# Fitting a nanobody to the shell protein CcmK

How does a protein grip a surface that offers small, oily side chains in one place and charges right beside them? That is the problem posed by this site on CcmK, a carboxysome shell protein from cyanobacteria. Alanine-rich helix lies next to a strand, and a binder must cover the nonpolar parts without leaving polar groups stranded. Every structure and binding effect here is computed, and none is measured.

Our target is this sequence: MTIAIGMVQVKGYPSALQVADGMVKAAQVTVVSCESIGAAYWTVVIRGDVAEVNAAVAAGIDAVRSVHGGEVVSHQIIARPEGNLEPVLPINPDAAARLDDYLL

Our starting nanobody, the first lead, is this one: QVQLQESGGGLVQPGGSLRLSCAASGSTSSIEIMGWYRQVPGKERELVATINTDDDAAFADSARGRFTISRGNAKNTVYLQMNNLKPEDTAVYYCWSLESGYGSERTWGQGTQVTVSS

The predicted pose of the binder on its target:
Amino acid sequence: MTIAIGMVQVKGYPSALQVADGMVKAAQVTVVSCESIGAAYWTVVIRGDVAEVNAAVAAGIDAVRSVHGGEVVSHQIIARPEGNLEPVLPINPDAAARLDDYLL
Amino acid sequence: QVQLQESGGGLVQPGGSLRLSCAASGSTSSIEIMGWYRQVPGKERELVATINTDDDAAFADSARGRFTISRGNAKNTVYLQMNNLKPEDTAVYYCWSLESGYGSERTWGQGTQVTVSS
Repeated sequence: MTIAIGMVQVKGYPSALQVADGMVKAAQVTVVSCESIGAAYWTVVIRGDVAEVNAAVAAGIDAVRSVHGGEVVSHQIIARPEGNLEPVLPINPDAAARLDDYLL
Repeated sequence: QVQLQESGGGLVQPGGSLRLSCAASGSTSSIEIMGWYRQVPGKERELVATINTDDDAAFADSARGRFTISRGNAKNTVYLQMNNLKPEDTAVYYCWSLESGYGSERTWGQGTQVTVSS
């Protein structure tokens, strides 16, 4: 079973909590990170089967729309991550596409 | 801008089948994932199925084994084949899409009613 990676980047910690909650309610995925780099941007990272990750990312985005002032910055889905690349946690949209394998 | 239009809902007896269609129009080249949600009035909506541009499909537990999802020839239409329908499948079914790119644009259809009843 190939393990995919999903990421949703949002503004603010309350939105990140809503993303994480929405994702785990919607699909069989594991939240493996919820971190901020720099200012107020937070990235929620999940792992799971590619089909479950697709569903979870979509649900996480919807969950942010329930937070007053909630803003989705970006998302990324890596269906078949290649090994041995350093994780790059996105702080802005241009960086979001580079996470290939998240921490073991 | 993407617009989604559902069709194919209706009344069916338990054990029957329905095929829902969702046609996407507008700037459809950015669509990364399409799928279906359903909602029973008074309850939270439930993800039913997703499909990406490589035809990788996913299903909720309630749909797995009974439903299939596919894309049409032009890749702008998604079909949900629902077999062995049960009364608990009665809901409004919404097509949705997720666009790649900045801002992660989401689009919903207006919904189509599926009723499973004797």

Residues are numbered sequentially along each chain, without an antibody numbering scheme.

## Glycine 103 to arginine

We begin in the binder's CDR3 loop, where Gly103 hydrogen-bonds, backbone to backbone, with the target's Val73. All told, the arginine variant is predicted to bind about as well, so the lead stays. The backbone now bonds to the target's Arg65 instead, and the binder's Tyr102 leaves Val73. Gain and losses may simply cancel.

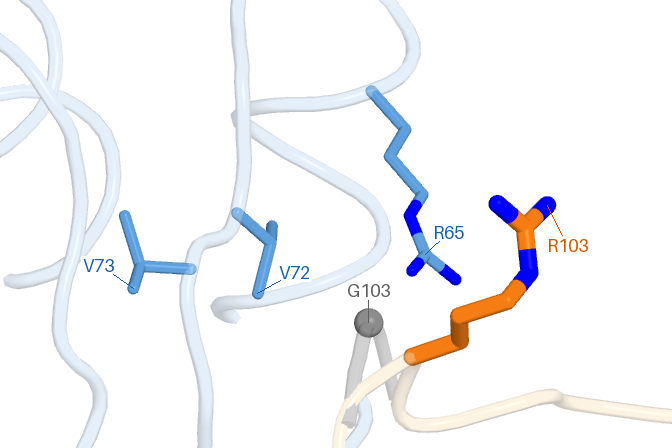
Glycine 103 to arginine near the target's Arg65 and Val73, with the old residue gray, the new orange and the target's residues blue. These views use one predicted model apiece and draw its polar contacts as dashes; the discussion ignores those that don't recur across predictions.

## Tyrosine 102 to lysine, glycine 103 to arginine, serine 104 to histidine

The binder's Tyr102 and Gly103 both meet the target's Val73, while Ser104 hydrogen-bonds to the backbone and side chain of the target's His75. Following these replacements, predicted binding is far weaker, and no reliable complex emerges. Arginine alone is tolerated, so suspicion falls on the other two or on the combination.

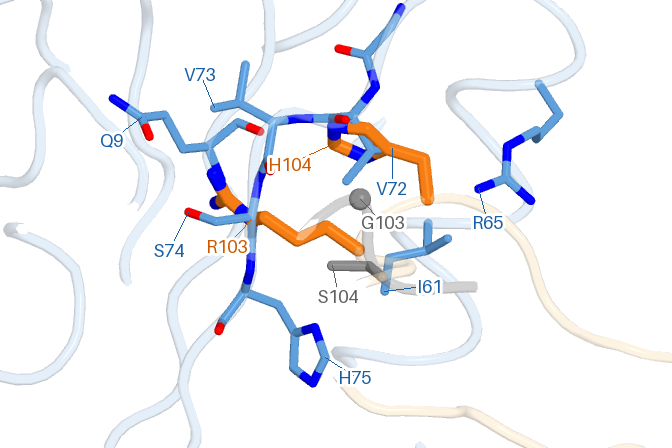
Serine 104 to histidine and glycine 103 to arginine, overlaid on the earlier pose near the target's Arg65, Val73 and His75.

## Isoleucine 33 to tyrosine

In the binder's CDR1, Ile33 rests against the target's Asn54. Tyrosine makes the nanobody bind far worse in the prediction, leaving its placement uncertain. A large, rigid ring may not fit beside this helix.

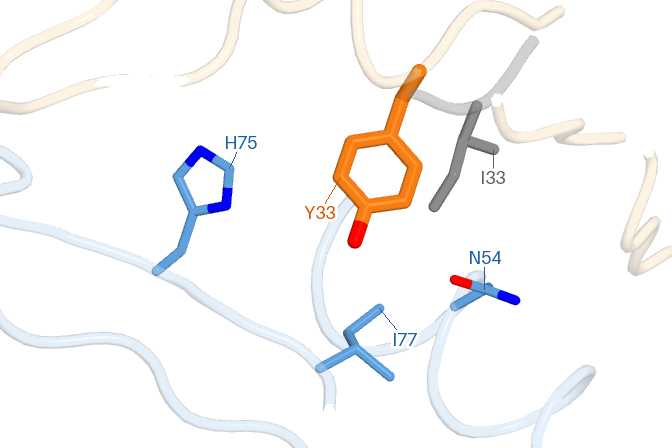
Isoleucine 33 to tyrosine beside the target's Asn54, His75 and Ile77.

## Glutamate 32 to serine, isoleucine 33 to methionine, glycine 103 to aspartate

The binder's Glu32 hydrogen-bonds to the target's His75, Ile33 meets Asn54, and Gly103 pairs with Val73. After this step, computed binding is sharply reduced, with no dependable arrangement to inspect. Serine may be too short to reach the histidine, but we cannot separate the three effects.

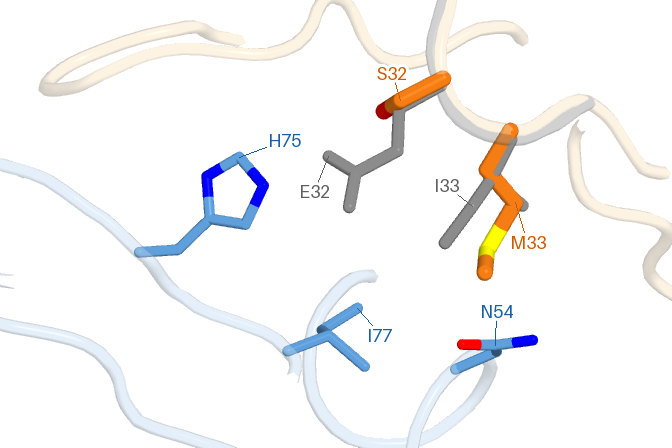
Isoleucine 33 to methionine and glutamate 32 to serine, overlaid on the earlier pose near the target's Asn54, His75 and Ile77.

## Alanine 58 to glutamine

The binder's Ala58, in CDR2, lies against the target's Ala51. With glutamine, predicted binding comes out far weaker than for the current lead, and the model finds no convincing fit. Where two alanines meet, there is probably little room for a long polar side chain.

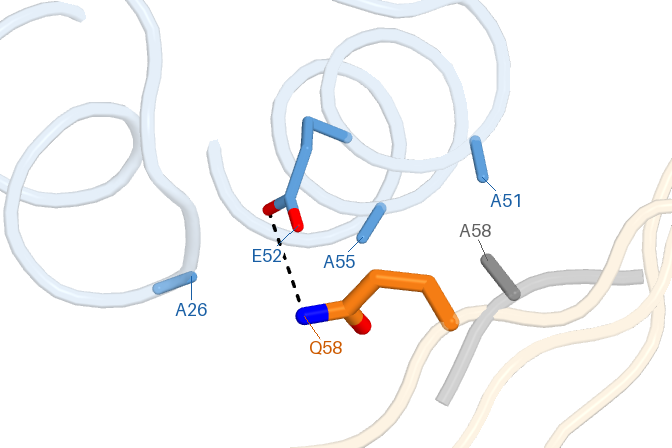
The binder's alanine 58 to glutamine near the target's Ala51, Glu52 and Ala55.

## Isoleucine 33 to leucine

We return to the binder's Ile33, against the target's Asn54. All told, the leucine variant is predicted to bind more strongly, and it becomes the current lead. Leucine keeps Asn54 and also reaches the target's Ile77, while the binder's framework Tyr37 gains a hydrogen bond to the target's Asp62. Moving the branch one carbon outward seems to bring the same nonpolar bulk to a better spot.

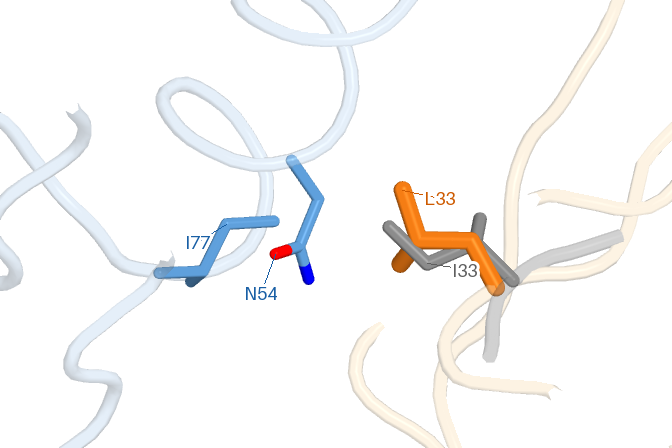
Isoleucine 33 to leucine beside the target's Asn54 and Ile77.

## Arginine 106 to glutamate

The binder's Arg106, in CDR3, forms a salt bridge with the target's Asp62 and a hydrogen bond to the backbone of the target's Ala58. Following the charge reversal, the nanobody is expected to bind more strongly, and we carry glutamate forward.

It lies against the target's Ile61 and pairs with Arg65, though it sits near the like charge of Asp62. The binder's Arg45 now bridges to Asp62, and Tyr37 shifts its bond to the backbone of the target's Ala58. With both charges available on this helix, exchanging partners apparently outweighs the repulsion.

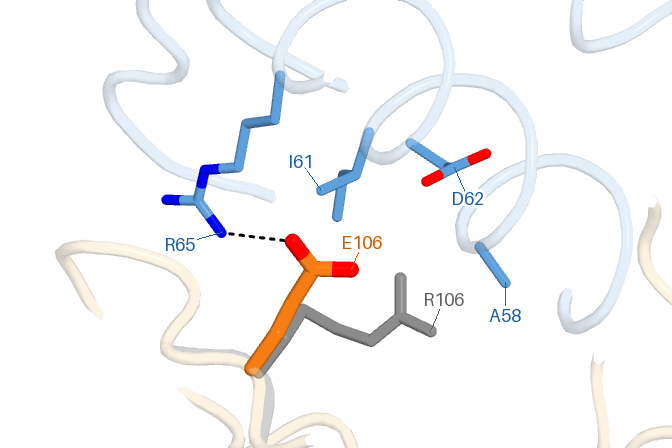
Arginine 106 to glutamate among the target's Ala58, Ile61, Asp62 and Arg65.

## Leucine 33 to glycine, alanine 57 to serine, serine 104 to alanine

The binder's Leu33 contacts the target's Asn54, Ala57 grazes Ala51, and Ser104 bonds with His75 and Arg65. These replacements make modelled binding far worse, with no trustworthy complex. Removing both a nonpolar side chain and a hydroxyl could explain that, though neither loss is isolated.

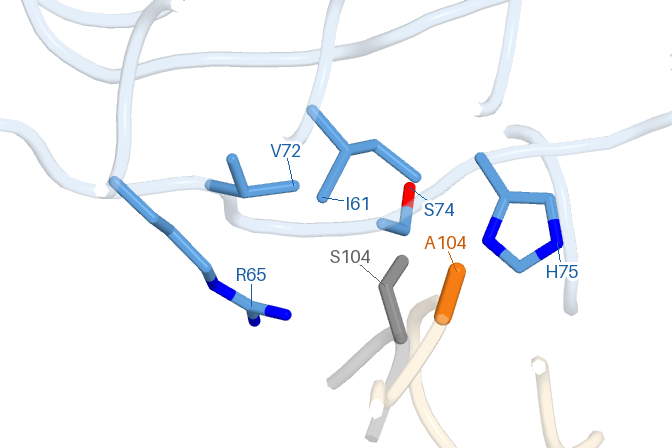
Serine 104 to alanine, overlaid on the earlier pose near the target's Arg65 and His75.

## Serine 100 to lysine, glutamate 105 to proline, glutamate 106 to phenylalanine

In the binder's CDR3, Ser100 only brushes the target's His75, and Glu105 only brushes Arg65. Glu106 meets the target's Ile61 and Arg65, close to Asp62. After this step, predicted binding is enhanced, and all three replacements enter the current lead.

Lysine and proline remain at the margin, while phenylalanine covers the target's Ala58 and Ile61. The binder's Leu33 regains the target's Ile77, Tyr37 returns to Asp62, and Trp108 settles against that aspartate too. Covering nonpolar helix while removing a charge repulsion is a plausible reason, but proline might also stiffen the loop, and the credit belongs to the set.

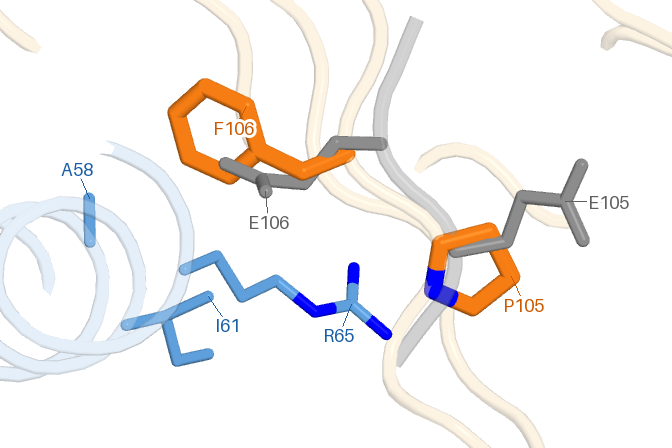
Glutamate 106 to phenylalanine and glutamate 105 to proline beside the target's Ala58, Ile61 and Arg65.

## Leucine 33 to isoleucine, threonine 50 to glycine, glycine 103 to tryptophan

The binder's Leu33 touches the target's Asn54 and Ile77, Thr50 in CDR2 touches Ala55, and Gly103 bonds to Arg65 and Val73. With these replacements, computed binding comes out far weaker than for the current lead, and the placement is unresolved. The step undoes an earlier gain, may open a gap and adds a bulky ring, and any of these could contribute.

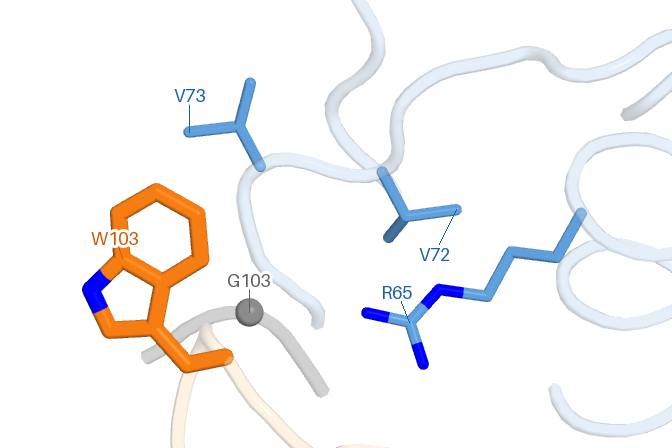
Glycine 103 to tryptophan, overlaid on the earlier pose near the target's Arg65, Val72 and Val73.

## Serine 104 to threonine

The binder's Ser104 hydrogen-bonds to the target's His75 and, through its own backbone, to Arg65. All told, the threonine variant is predicted to bind more weakly. It keeps those bonds and even adds contact with the target's Ile61 and Val72, so the contacts do not explain the loss. Perhaps the extra methyl strains the loop.

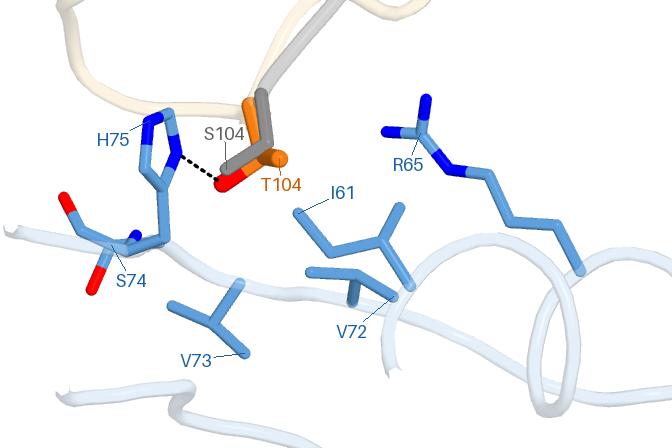
Serine 104 to threonine among the target's Ile61, Arg65, Val72 and His75.

## Lysine 100 to arginine

The binder's Lys100 makes only glancing contact with the target's His75. Following this replacement, the nanobody is expected to bind about as strongly as before, and we keep lysine. Arginine is just as peripheral, which likely makes the two interchangeable.

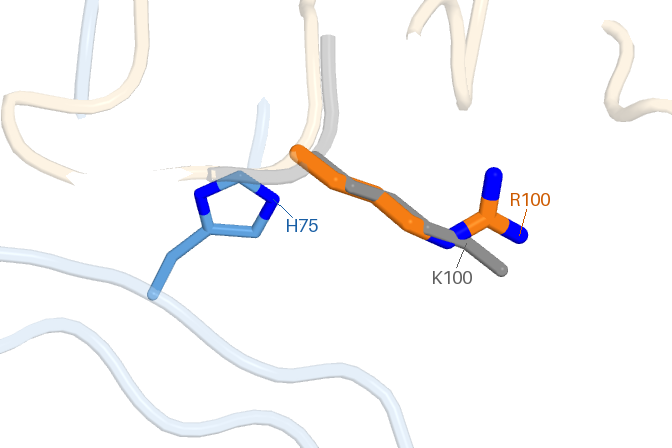
Lysine 100 to arginine near the target's His75.

## Glutamate 32 to histidine

The binder's Glu32 hydrogen-bonds to the target's His75. Histidine makes predicted binding far worse, and no credible complex forms in the model. A shorter, mostly neutral ring probably cannot stand in for a flexible carboxylate.

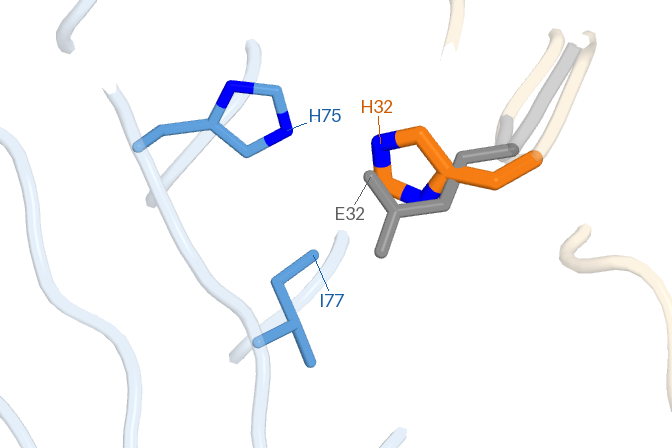
Glutamate 32 to histidine, overlaid on the earlier pose near the target's His75 and Ile77.

## Glycine 103 to asparagine

The binder's Gly103 uses its backbone to bond with the target's Arg65 and Val73. After this step, computed binding is essentially unaltered, and glycine stays. Asparagine preserves both bonds. Together with the arginine result, this suggests that the backbone does the work here.

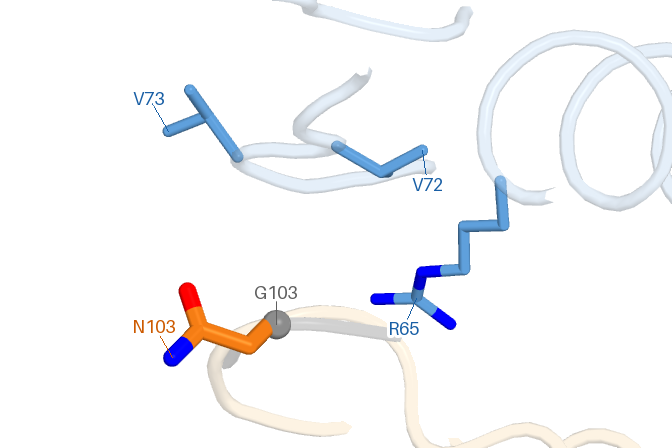
Glycine 103 to asparagine beside the target's Arg65, Val72 and Val73.

## Leucine 33 to histidine

The binder's Leu33 sits against the target's Asn54 and Ile77. With histidine, predicted binding comes out far weaker than for the current lead, without a reliable fit. As with tyrosine, a flat, polar ring seems ill suited to this spot.

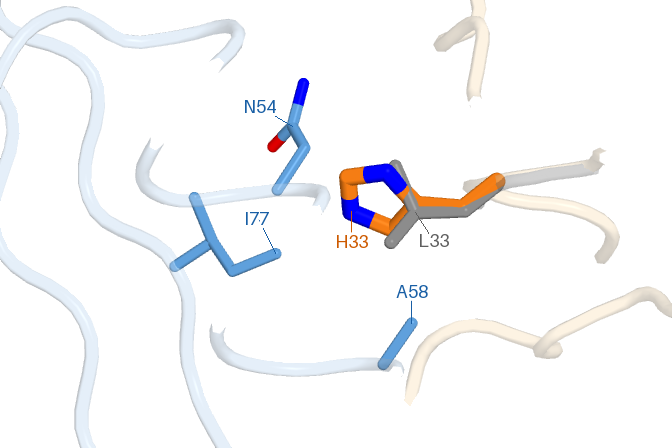
Leucine 33 to histidine, overlaid on the earlier pose near the target's Asn54, Ala58 and Ile77.

## Serine 104 to valine

The binder's Ser104 bonds with the target's His75 and Arg65. All told, the valine variant is predicted to bind more weakly. Valine touches only the target's Val72, and the binder's Gly103 also loses its bond to Arg65. Elsewhere, the binder's Asp56 pairs with the target's Arg80 and Tyr102 meets Ser74, but the binder's Arg45 comes near the like charge of Arg65. The missing hydroxyl probably matters, yet threonine has one and also loses ground, so branching may be a shared problem.

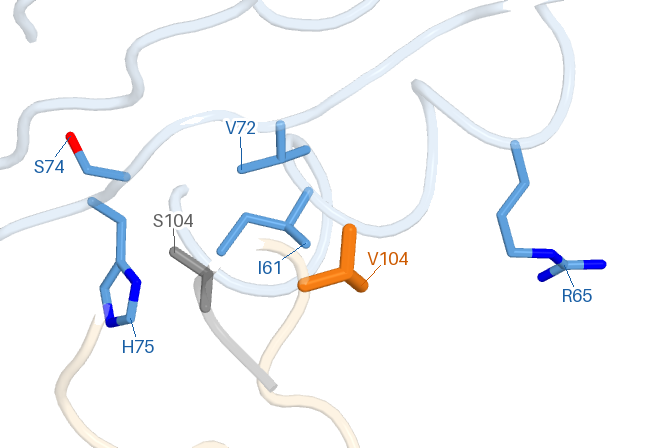
Serine 104 to valine among the target's Arg65, Val72, Ser74 and His75.

## What this target asks of a binder

The best design carries isoleucine 33 to leucine, serine 100 to lysine, glutamate 105 to proline and arginine 106 to phenylalanine. It is predicted to bind far better than the start, through a confidently modelled interface.

Here is its sequence: QVQLQESGGGLVQPGGSLRLSCAASGSTSSIELMGWYRQVPGKERELVATINTDDDAAFADSARGRFTISRGNAKNTVYLQMNNLKPEDTAVYYCWSLEKGYGSPFTWGQGTQVTVSS

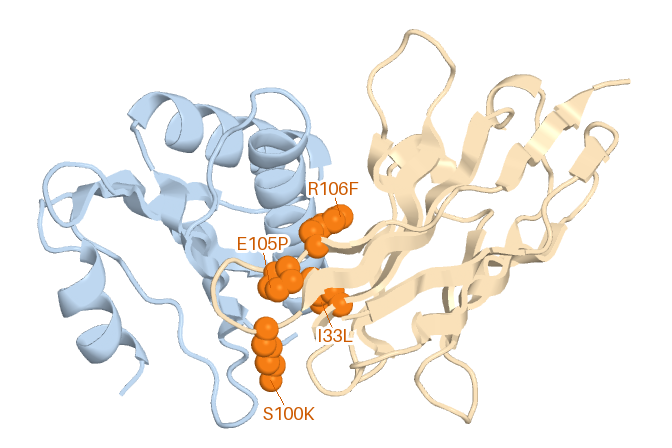
The final complex, with the target pale blue, the binder pale orange and the side chains changed from the start as orange spheres.

Along the target's helix, the predictions favor close nonpolar cover. The binder's Leu33 spans the target's Asn54 and the neighboring strand's Ile77, and a small alanine at binder position 58 faces Ala51. The binder's Leu47 and Thr50 cover the target's Ala55, while Trp96, Leu98 and Phe106 cover its Ala58 and Ile61, though phenylalanine is tested only in company. The binder's Tyr37 and Arg45 give the target's Asp62 polar partners.

Along the strand, they favor precise hydrogen bonding: the binder's Glu32 and unbranched Ser104 for the target's His75, and the backbone at binder position 103 for Val73 and Arg65. Binder positions 100 and 103 allow some variety. The predictions argue against polar rings at binder positions 32 and 33, a long side chain at 58, and branching at 104, even when it adds contacts.